Substitutions in a nanobody against a Chitinophaga AraC family transcriptional regulator

The target, an AraC family transcriptional regulator from Chitinophaga (possibly a single domain of it): MKIIKHTFEAAIPTVYVEAASFPEGIRPAFDELCGGLKMQGRTLYGVTERMNGKWVYRACATDLGDNPQLPRYNIPAGKYLAYVLPDWEKHMPMIGQYFEWLLEHPDAKADTIALEYYKTMDEVWLMVQHK

The starting nanobody, numbered sequentially rather than by an antibody scheme: QVQLQESGGGLVQAGGSLRLSCAASGRTYYVAAMGWFRQAPGKEREFVATIKLARGTTYYTDSVKGRFTISRDNAKNTVYLQMNSLKPDDTAVYYCAARHFLRPNYRDPNDVDYWGQGTQVTVSS

Modelled complex:
Amino acid sequence: MKIIKHTFEAAIPTVYVEAASFPEGIRPAFDELCGGLKMQGRTLYGVTERMNGKWVYRACATDLGDNPQLPRYNIPAGKYLAYVLPDWEKHMPMIGQYFEWLLEHPDAKADTIALEYYKTMDEVWLMVQHK
Amino acid sequence: QVQLQESGGGLVQAGGSLRLSCAASGRTYYVAAMGWFRQAPGKEREFVATIKLARGTTYYTDSVKGRFTISRDNAKNTVYLQMNSLKPDDTAVYYCAARHFLRPNYRDPNDVDYWGQGTQVTVSS
């Protein structure tokens, strides 16, 4: 496995549905998000944070400025460490292990988000913020 | 959700050995580490050992170092605690613990996402 570095030159504006529970609520959150949007020109992301002792997951899609009444979240700009997983559905049972491995990297930011970047239908990048 | 099933507890004489097992089942997608806590009567639940599932990195509380070994079997979704040179002070209910990723304090029971039901270990003099 190879960890790469990737930079978002600007924050990525998104609209999101918050999952009702972690991790069981993630699939329904994406279903709700995608059912309410035209997906052309949008990228999907999953954002996990630990906030006030709770896991918060946002199912996110690119904000095109045409949205219905959905809350907004900006994915932070900057440098990230990324693990590239082709055929992501086969890797889904091990996503937590891959993120733990990224977090063990000496350059991983201590209070990072955990980002799932659904780059294509088949490829996900698992990403944490670089220091 | 995630269910944790412990086994292997029991009564043993001081100096003896036991092996605890914990099998995980259910939606384990974001689980990154598993381990053991224990609780003696009248005491708070305390950290014993943890193993990170990706690379097998282990951590132990000081009082068990050199005597206890945590390990994993990925094919069975199971972690083990080999307990050697047991002392009466090791007497407790041992709880399997599993947690999701994001740099949690592996020693803090408040960072545990799933608990087993517990298995009794009793070490006689």

All structures and binding outcomes here are predicted, and none is measured.

Trial 1. The modeled complex suggests that R103T, in CDR3, tightens binding relative to the starting design. The binder's Arg103 hydrogen-bonds to the backbone of target Leu103 and Ala108 and rests against Leu103 and Ala110. Threonine gives all this up and only grazes target Arg50 and Trp55, so its own contacts do not explain the gain. This variant becomes the working design.

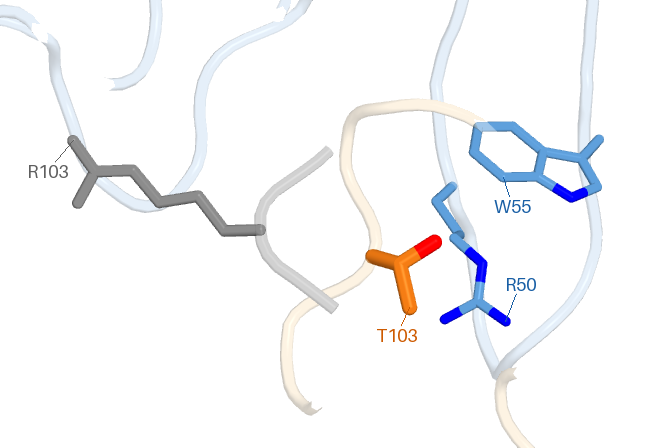
R103T near target Arg50 and Trp55, with the old binder laid onto the new pose, the old side chain gray, the new one orange and target residues blue. The close-ups each come from a single predicted structure, whose polar contacts are dashed; the text goes by what most predictions agree on, which may be fewer bonds.

Trial 2. Predicted affinity after H100F is about the same as for the working design. His100, in the binder's CDR3, lies against target Phe22 and Trp55. Phenylalanine keeps both aromatic partners and also reaches target Pro23. Either ring seems to suit this surface, and the extra contact brings no evident benefit, so histidine stays.

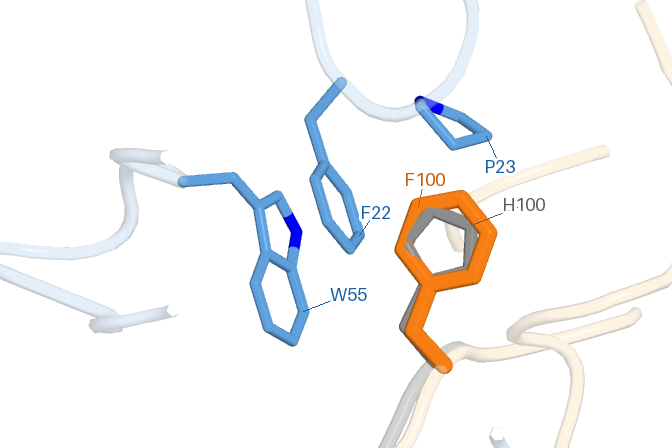
H100F with target Phe22, Pro23 and Trp55.

Trial 3. For the F101M+N110Q variant, computed binding is on a par with the working design. The binder's Phe101, in CDR3, occupies a largely nonpolar patch formed by target Thr48, Phe99, Leu103 and Ala114. Methionine keeps the first three and adds Gly96, while binder Leu102 picks up Ala114. Binder residue 110 only brushes target Arg50 in either form. A flexible hydrophobic chain can apparently stand in for the ring, at least in this pairing. Neither substitution is kept.

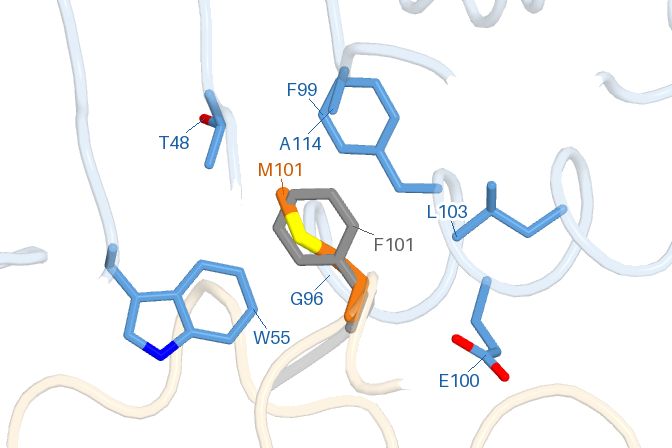
F101M among target Thr48, Gly96, Phe99, Leu103 and Ala114.

Trial 4. The model suggests that F101L greatly loosens binding compared with the working design. Of the ring's four target partners, leucine retains only Phe99, although it adds a backbone hydrogen bond to target Trp55. Elsewhere, binder Ala54 meets target Trp101, and binder Arg99 loses its salt bridge to target Glu100. Hydrophobicity alone seems insufficient: branched leucine may lack the reach of phenylalanine or methionine. Phe101 stays.

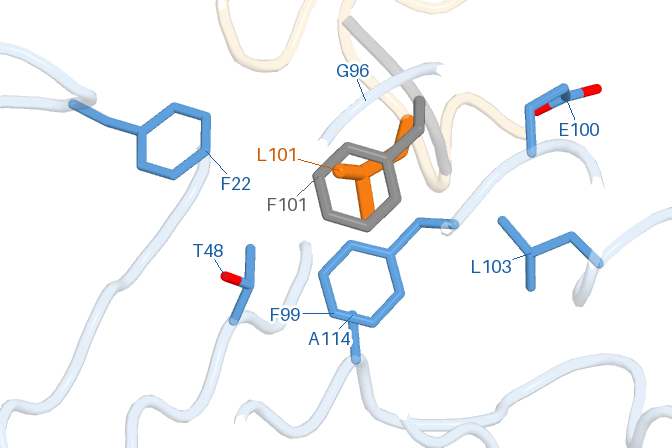
F101L among target Thr48, Phe99, Leu103 and Ala114.

Trial 5. Expected affinity after F101Y is reduced. Tyrosine keeps all of phenylalanine's partners, adds target Phe22 and Gly96, and hydrogen-bonds to target Thr48. However, binder Tyr30 loses its hydrogen bond to target Glu116. Fitting a hydroxyl into this nonpolar patch may cost more than the new bond repays, and the substitution is dropped.

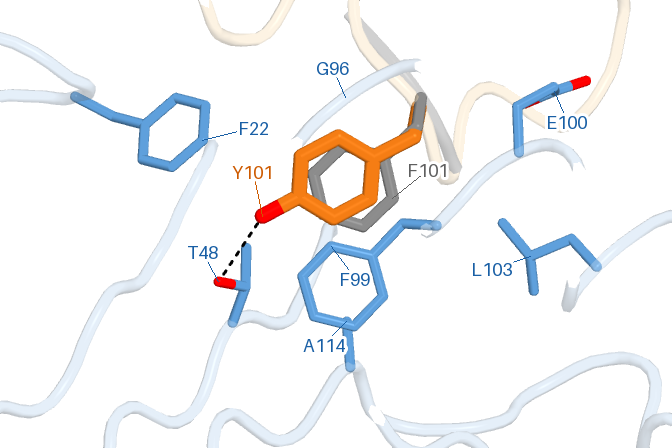
F101Y with target Phe22, Thr48, Gly96, Phe99, Leu103 and Ala114.

Trial 6. For Y30R+L53F, the predicted result is a large loss of binding relative to the working design. The binder's Tyr30, in CDR1, nestles against target Phe22, Pro23, Ile26 and Ile95 while bonding to Glu116, and its Leu53, in CDR2, leans on target Gln97. The variant cannot be placed reliably on the target, so there are no new contacts to interpret. A charge among those nonpolar residues is a plausible cause, but the two effects cannot be separated. Both substitutions are discarded.

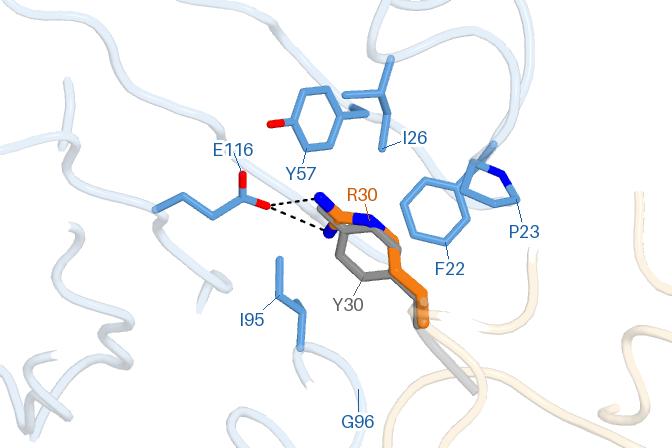
Y30R with target Phe22, Pro23, Ile26, Ile95 and Glu116.

Trial 7. In the modeled complex, R27P binds more tightly than the working design. The binder's Arg27, in CDR1, touches target Glu24, and proline holds that contact while also settling against target Pro23. Because proline restricts the backbone, it may steady the loop as well as supply a small nonpolar surface. R27P joins R103T in the working design.

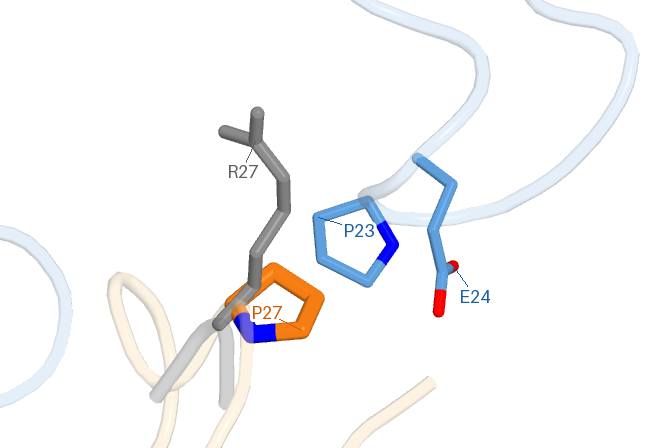
R27P beside target Pro23 and Glu24.

Trial 8. Predicted affinity after Y30N is sharply reduced. No trustworthy binding arrangement emerges for this variant, so asparagine's contacts are unknown. It can form hydrogen bonds, but it is small and polar, and probably cannot both cover the nonpolar patch around target Ile26 and reach Glu116 as tyrosine does. This time the loss traces to binder position 30 alone, and Tyr30 stays.

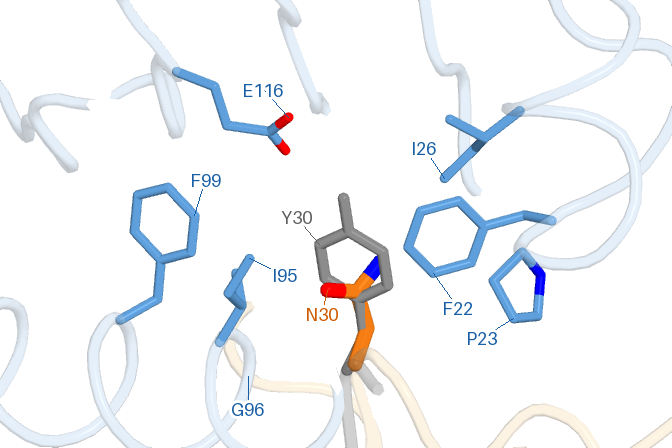
Y30N with target Phe22, Pro23, Ile26, Ile95 and Glu116.

Trial 9. For Y29F+R99A, the computed result is a gain in binding over the working design. Binder residue 29 shifts its ring from target Met92 to Pro93 and keeps its backbone hydrogen bonds to the backbone of Ile95 and Gly96. Binder residue 99 gives up its salt bridge to target Glu100 and, as alanine, makes no consistent contact. Meanwhile, binder Tyr106 comes against Glu100, and binder Pro104 against target Arg50. Removing the arginine may let CDR3 settle differently, but neither substitution can be credited alone. Both enter the working design.

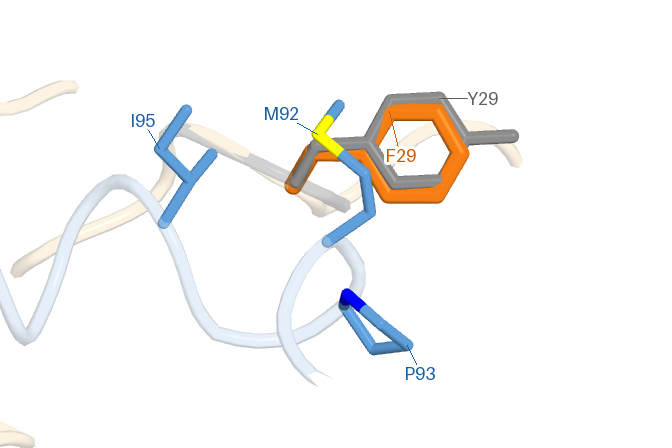
Y29F beside target Met92, Pro93 and Ile95.

Trial 10. The modeled complex suggests that L53V loosens binding relative to the new working design. Valine still touches target Gln97, as leucine does, but binder Phe29 loses its backbone bond to target Ile95, and binder Tyr106 no longer lies against target Glu100. A shorter side chain in CDR2 may thus alter how the other two loops sit. Leu53 is retained.

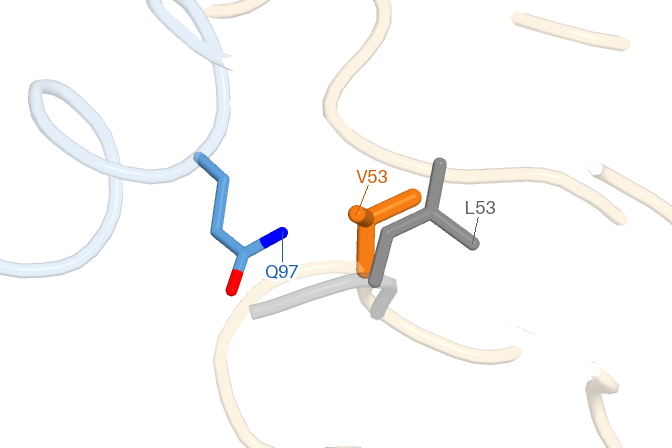
L53V beside target Gln97.

Trial 11. Expected affinity after H100F+P104W is much lower. Binder Phe100 again adds target Pro23 to histidine's partners, Phe22 and Trp55. At binder position 104, proline's contact with target Arg50 disappears, and tryptophan finds no lasting partner. Since H100F alone is neutral in trial 2, suspicion falls on replacing a loop-shaping proline with a bulky ring, although that comparison involves an earlier working design. Neither is carried forward.

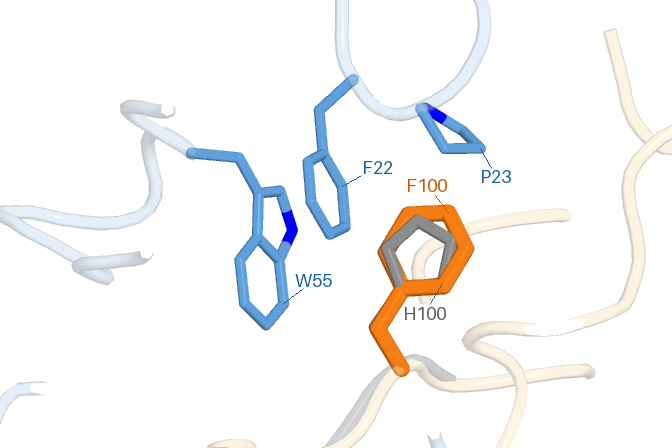
H100F with target Phe22, Pro23 and Trp55.

Trial 12. When F101Y is tried on the current working design, the predicted result is again a loss of binding. Tyrosine preserves the contacts with target Thr48, Phe99, Leu103 and Ala114 and hydrogen-bonds to Thr48. Here binder Tyr30 keeps its bond to target Glu116, so breaking that bond cannot account for both results. The cost of stripping water from the hydroxyl is an explanation that fits both. Phe101 remains.

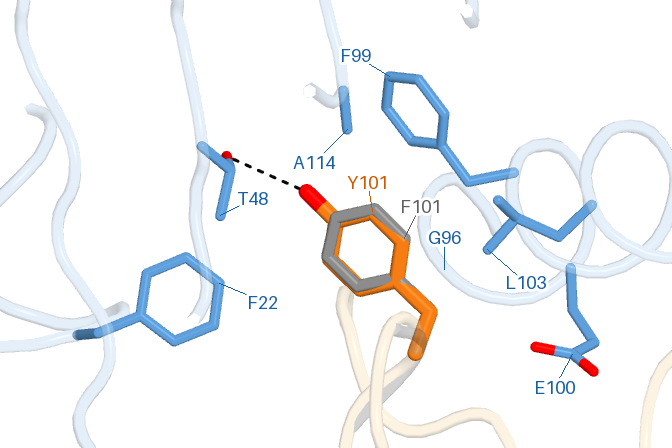
F101Y among target Thr48, Phe99, Leu103 and Ala114.

Trial 13. The model indicates that L102E greatly weakens binding compared with the working design. The binder's Leu102, in CDR3, contacts target Thr48, Glu49, Trp55 and Leu103. Glutamate retains only the last two and adds a backbone hydrogen bond to target Glu100. Binder His100 gains a hydrogen bond to target Trp55, binder Asp113 stops resting against that residue, and binder Phe101 reaches target Gly96. Lost packing and a negative charge near target glutamates probably outweigh the additions, and the substitution is set aside.

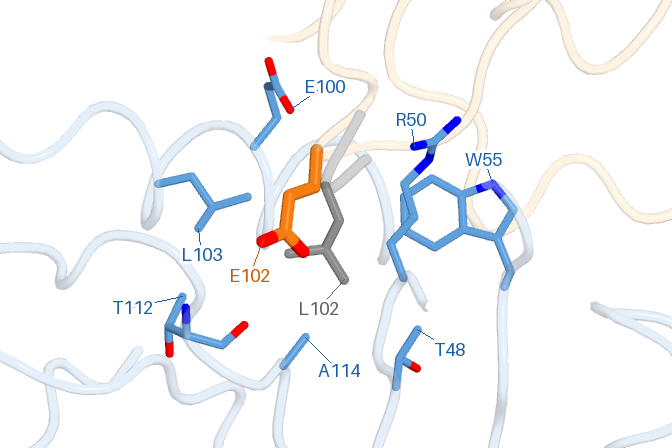
L102E with target Thr48, Arg50, Trp55, Glu100 and Leu103.

Trial 14. Computed affinity after L102A is reduced. Of leucine's target partners, alanine keeps only Trp55, and it too makes a backbone hydrogen bond to Glu100. Binder Tyr30 gains target Phe99, and binder Phe101 gains target Gly96 and Glu100, without making up the difference. The loss is milder than with glutamate, which suggests that removing nonpolar bulk carries one cost and adding negative charge another. Leu102 stays.

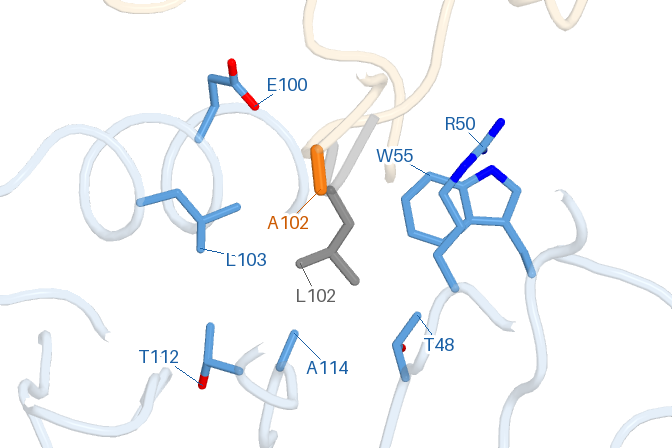
L102A with target Thr48, Trp55, Glu100 and Leu103.

Trial 15. For P27R+H100P, predicted binding falls far below that of the working design. Both binder positions keep their target partners: Pro23 and Glu24 for residue 27, and Phe22 and Trp55 for residue 100. The salt bridge to target Arg50 passes from binder Asp111 to Asp113, with Asp111 making a backbone hydrogen bond instead. These contacts do little to explain so large a loss. P27R undoes an earlier gain, and proline at 100 may distort CDR3, but their shares are unknown. Both are rejected.

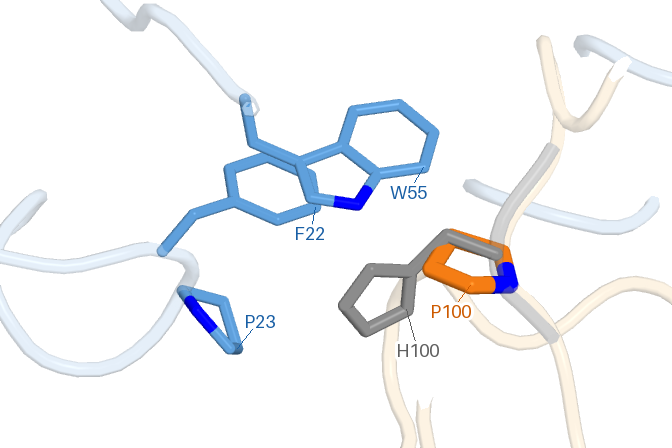
H100P with target Phe22, Pro23 and Trp55.

Trial 16. The modeled complex suggests that L53R loosens binding relative to the working design. Arginine only skims target Gln97, where leucine sits against it. Binder Ala54 gains a contact with target Glu100, but binder Phe29 loses its backbone bond to target Ile95, just as with L53V. Leucine's size and shape may help seat the binder in a way that neither a shorter chain nor a long charged one can, and it is kept.

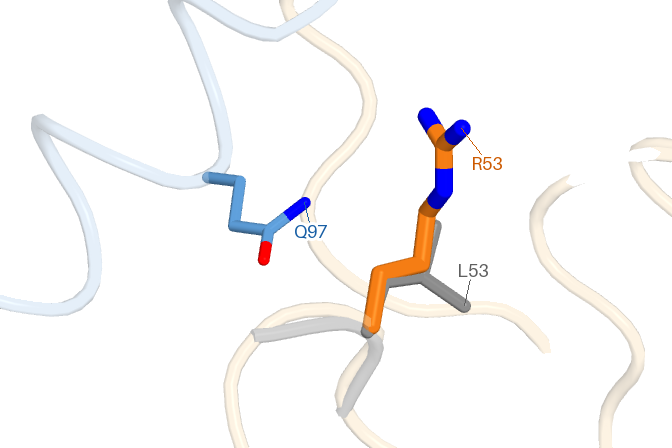
L53R beside target Gln97.

Trial 17. Predicted affinity after Y30S is greatly reduced. Serine touches only target Phe22, giving up Pro23, Ile26, Ile95 and the hydrogen bond to Glu116. Binder Phe29 and His100 now reach target Pro23, and binder Phe101 reaches Phe22, but Phe29 loses its backbone bond to target Ile95. As with asparagine, a small polar residue appears unable to replace the ring. The working design is unchanged.

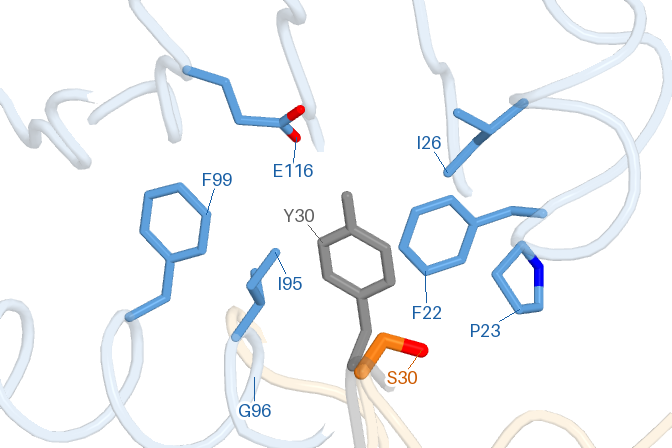
Y30S with target Phe22, Pro23, Ile26, Ile95 and Glu116.

The best design overall is the one from trial 9, which carries R27P+Y29F+R99A+R103T and is predicted to bind far better than the starting nanobody.

Its sequence: QVQLQESGGGLVQAGGSLRLSCAASGPTFYVAAMGWFRQAPGKEREFVATIKLARGTTYYTDSVKGRFTISRDNAKNTVYLQMNSLKPDDTAVYYCAAAHFLTPNYRDPNDVDYWGQGTQVTVSS

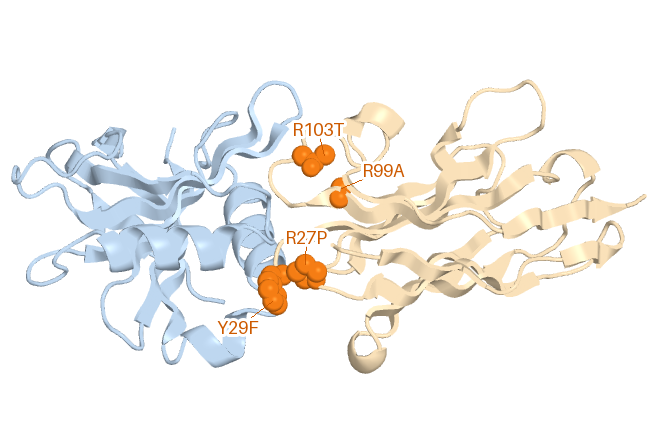
The whole final complex, with the target pale blue, the binder pale orange and the side chains that differ from the start as orange spheres.

Against this target, the predictions favor a binder that covers two neighboring, largely nonpolar patches with side chains of matching shape. In CDR1 they favor tyrosine at 30, with its ring against target Phe22, Pro23, Ile26 and Ile95 and a hydrogen bond to Glu116. In CDR3 they favor phenylalanine at 101 for the patch around target Phe99 and Leu103, with methionine a possible alternative, and leucine at 102 against target Thr48 and Trp55. Binder position 100 accepts either histidine or phenylalanine.

Around this core, the predictions prefer binder Pro27, Leu53 and Thr103, together with Phe29 and Ala99 as a pair, and they support keeping Pro104. The final model also holds backbone bonds from binder residue 29 to target Ile95 and Gly96, and it matches charges: binder Lys52 pairs with target Glu100 and Glu104, binder Arg55 with Glu104, and binder Asp111 with target Arg50. No trial substitutes those three charged binder residues, so their worth is untested.

The predictions disfavor small polar residues at binder position 30, leucine or tyrosine at 101, alanine or glutamate at 102, and valine or arginine at 53. Arg30, Phe53, Pro100 and Trp104 in the binder are suspect, though each appears only in a double substitution. Overall, modeled binding rewards a close nonpolar fit more reliably than it rewards an extra contact or hydrogen bond.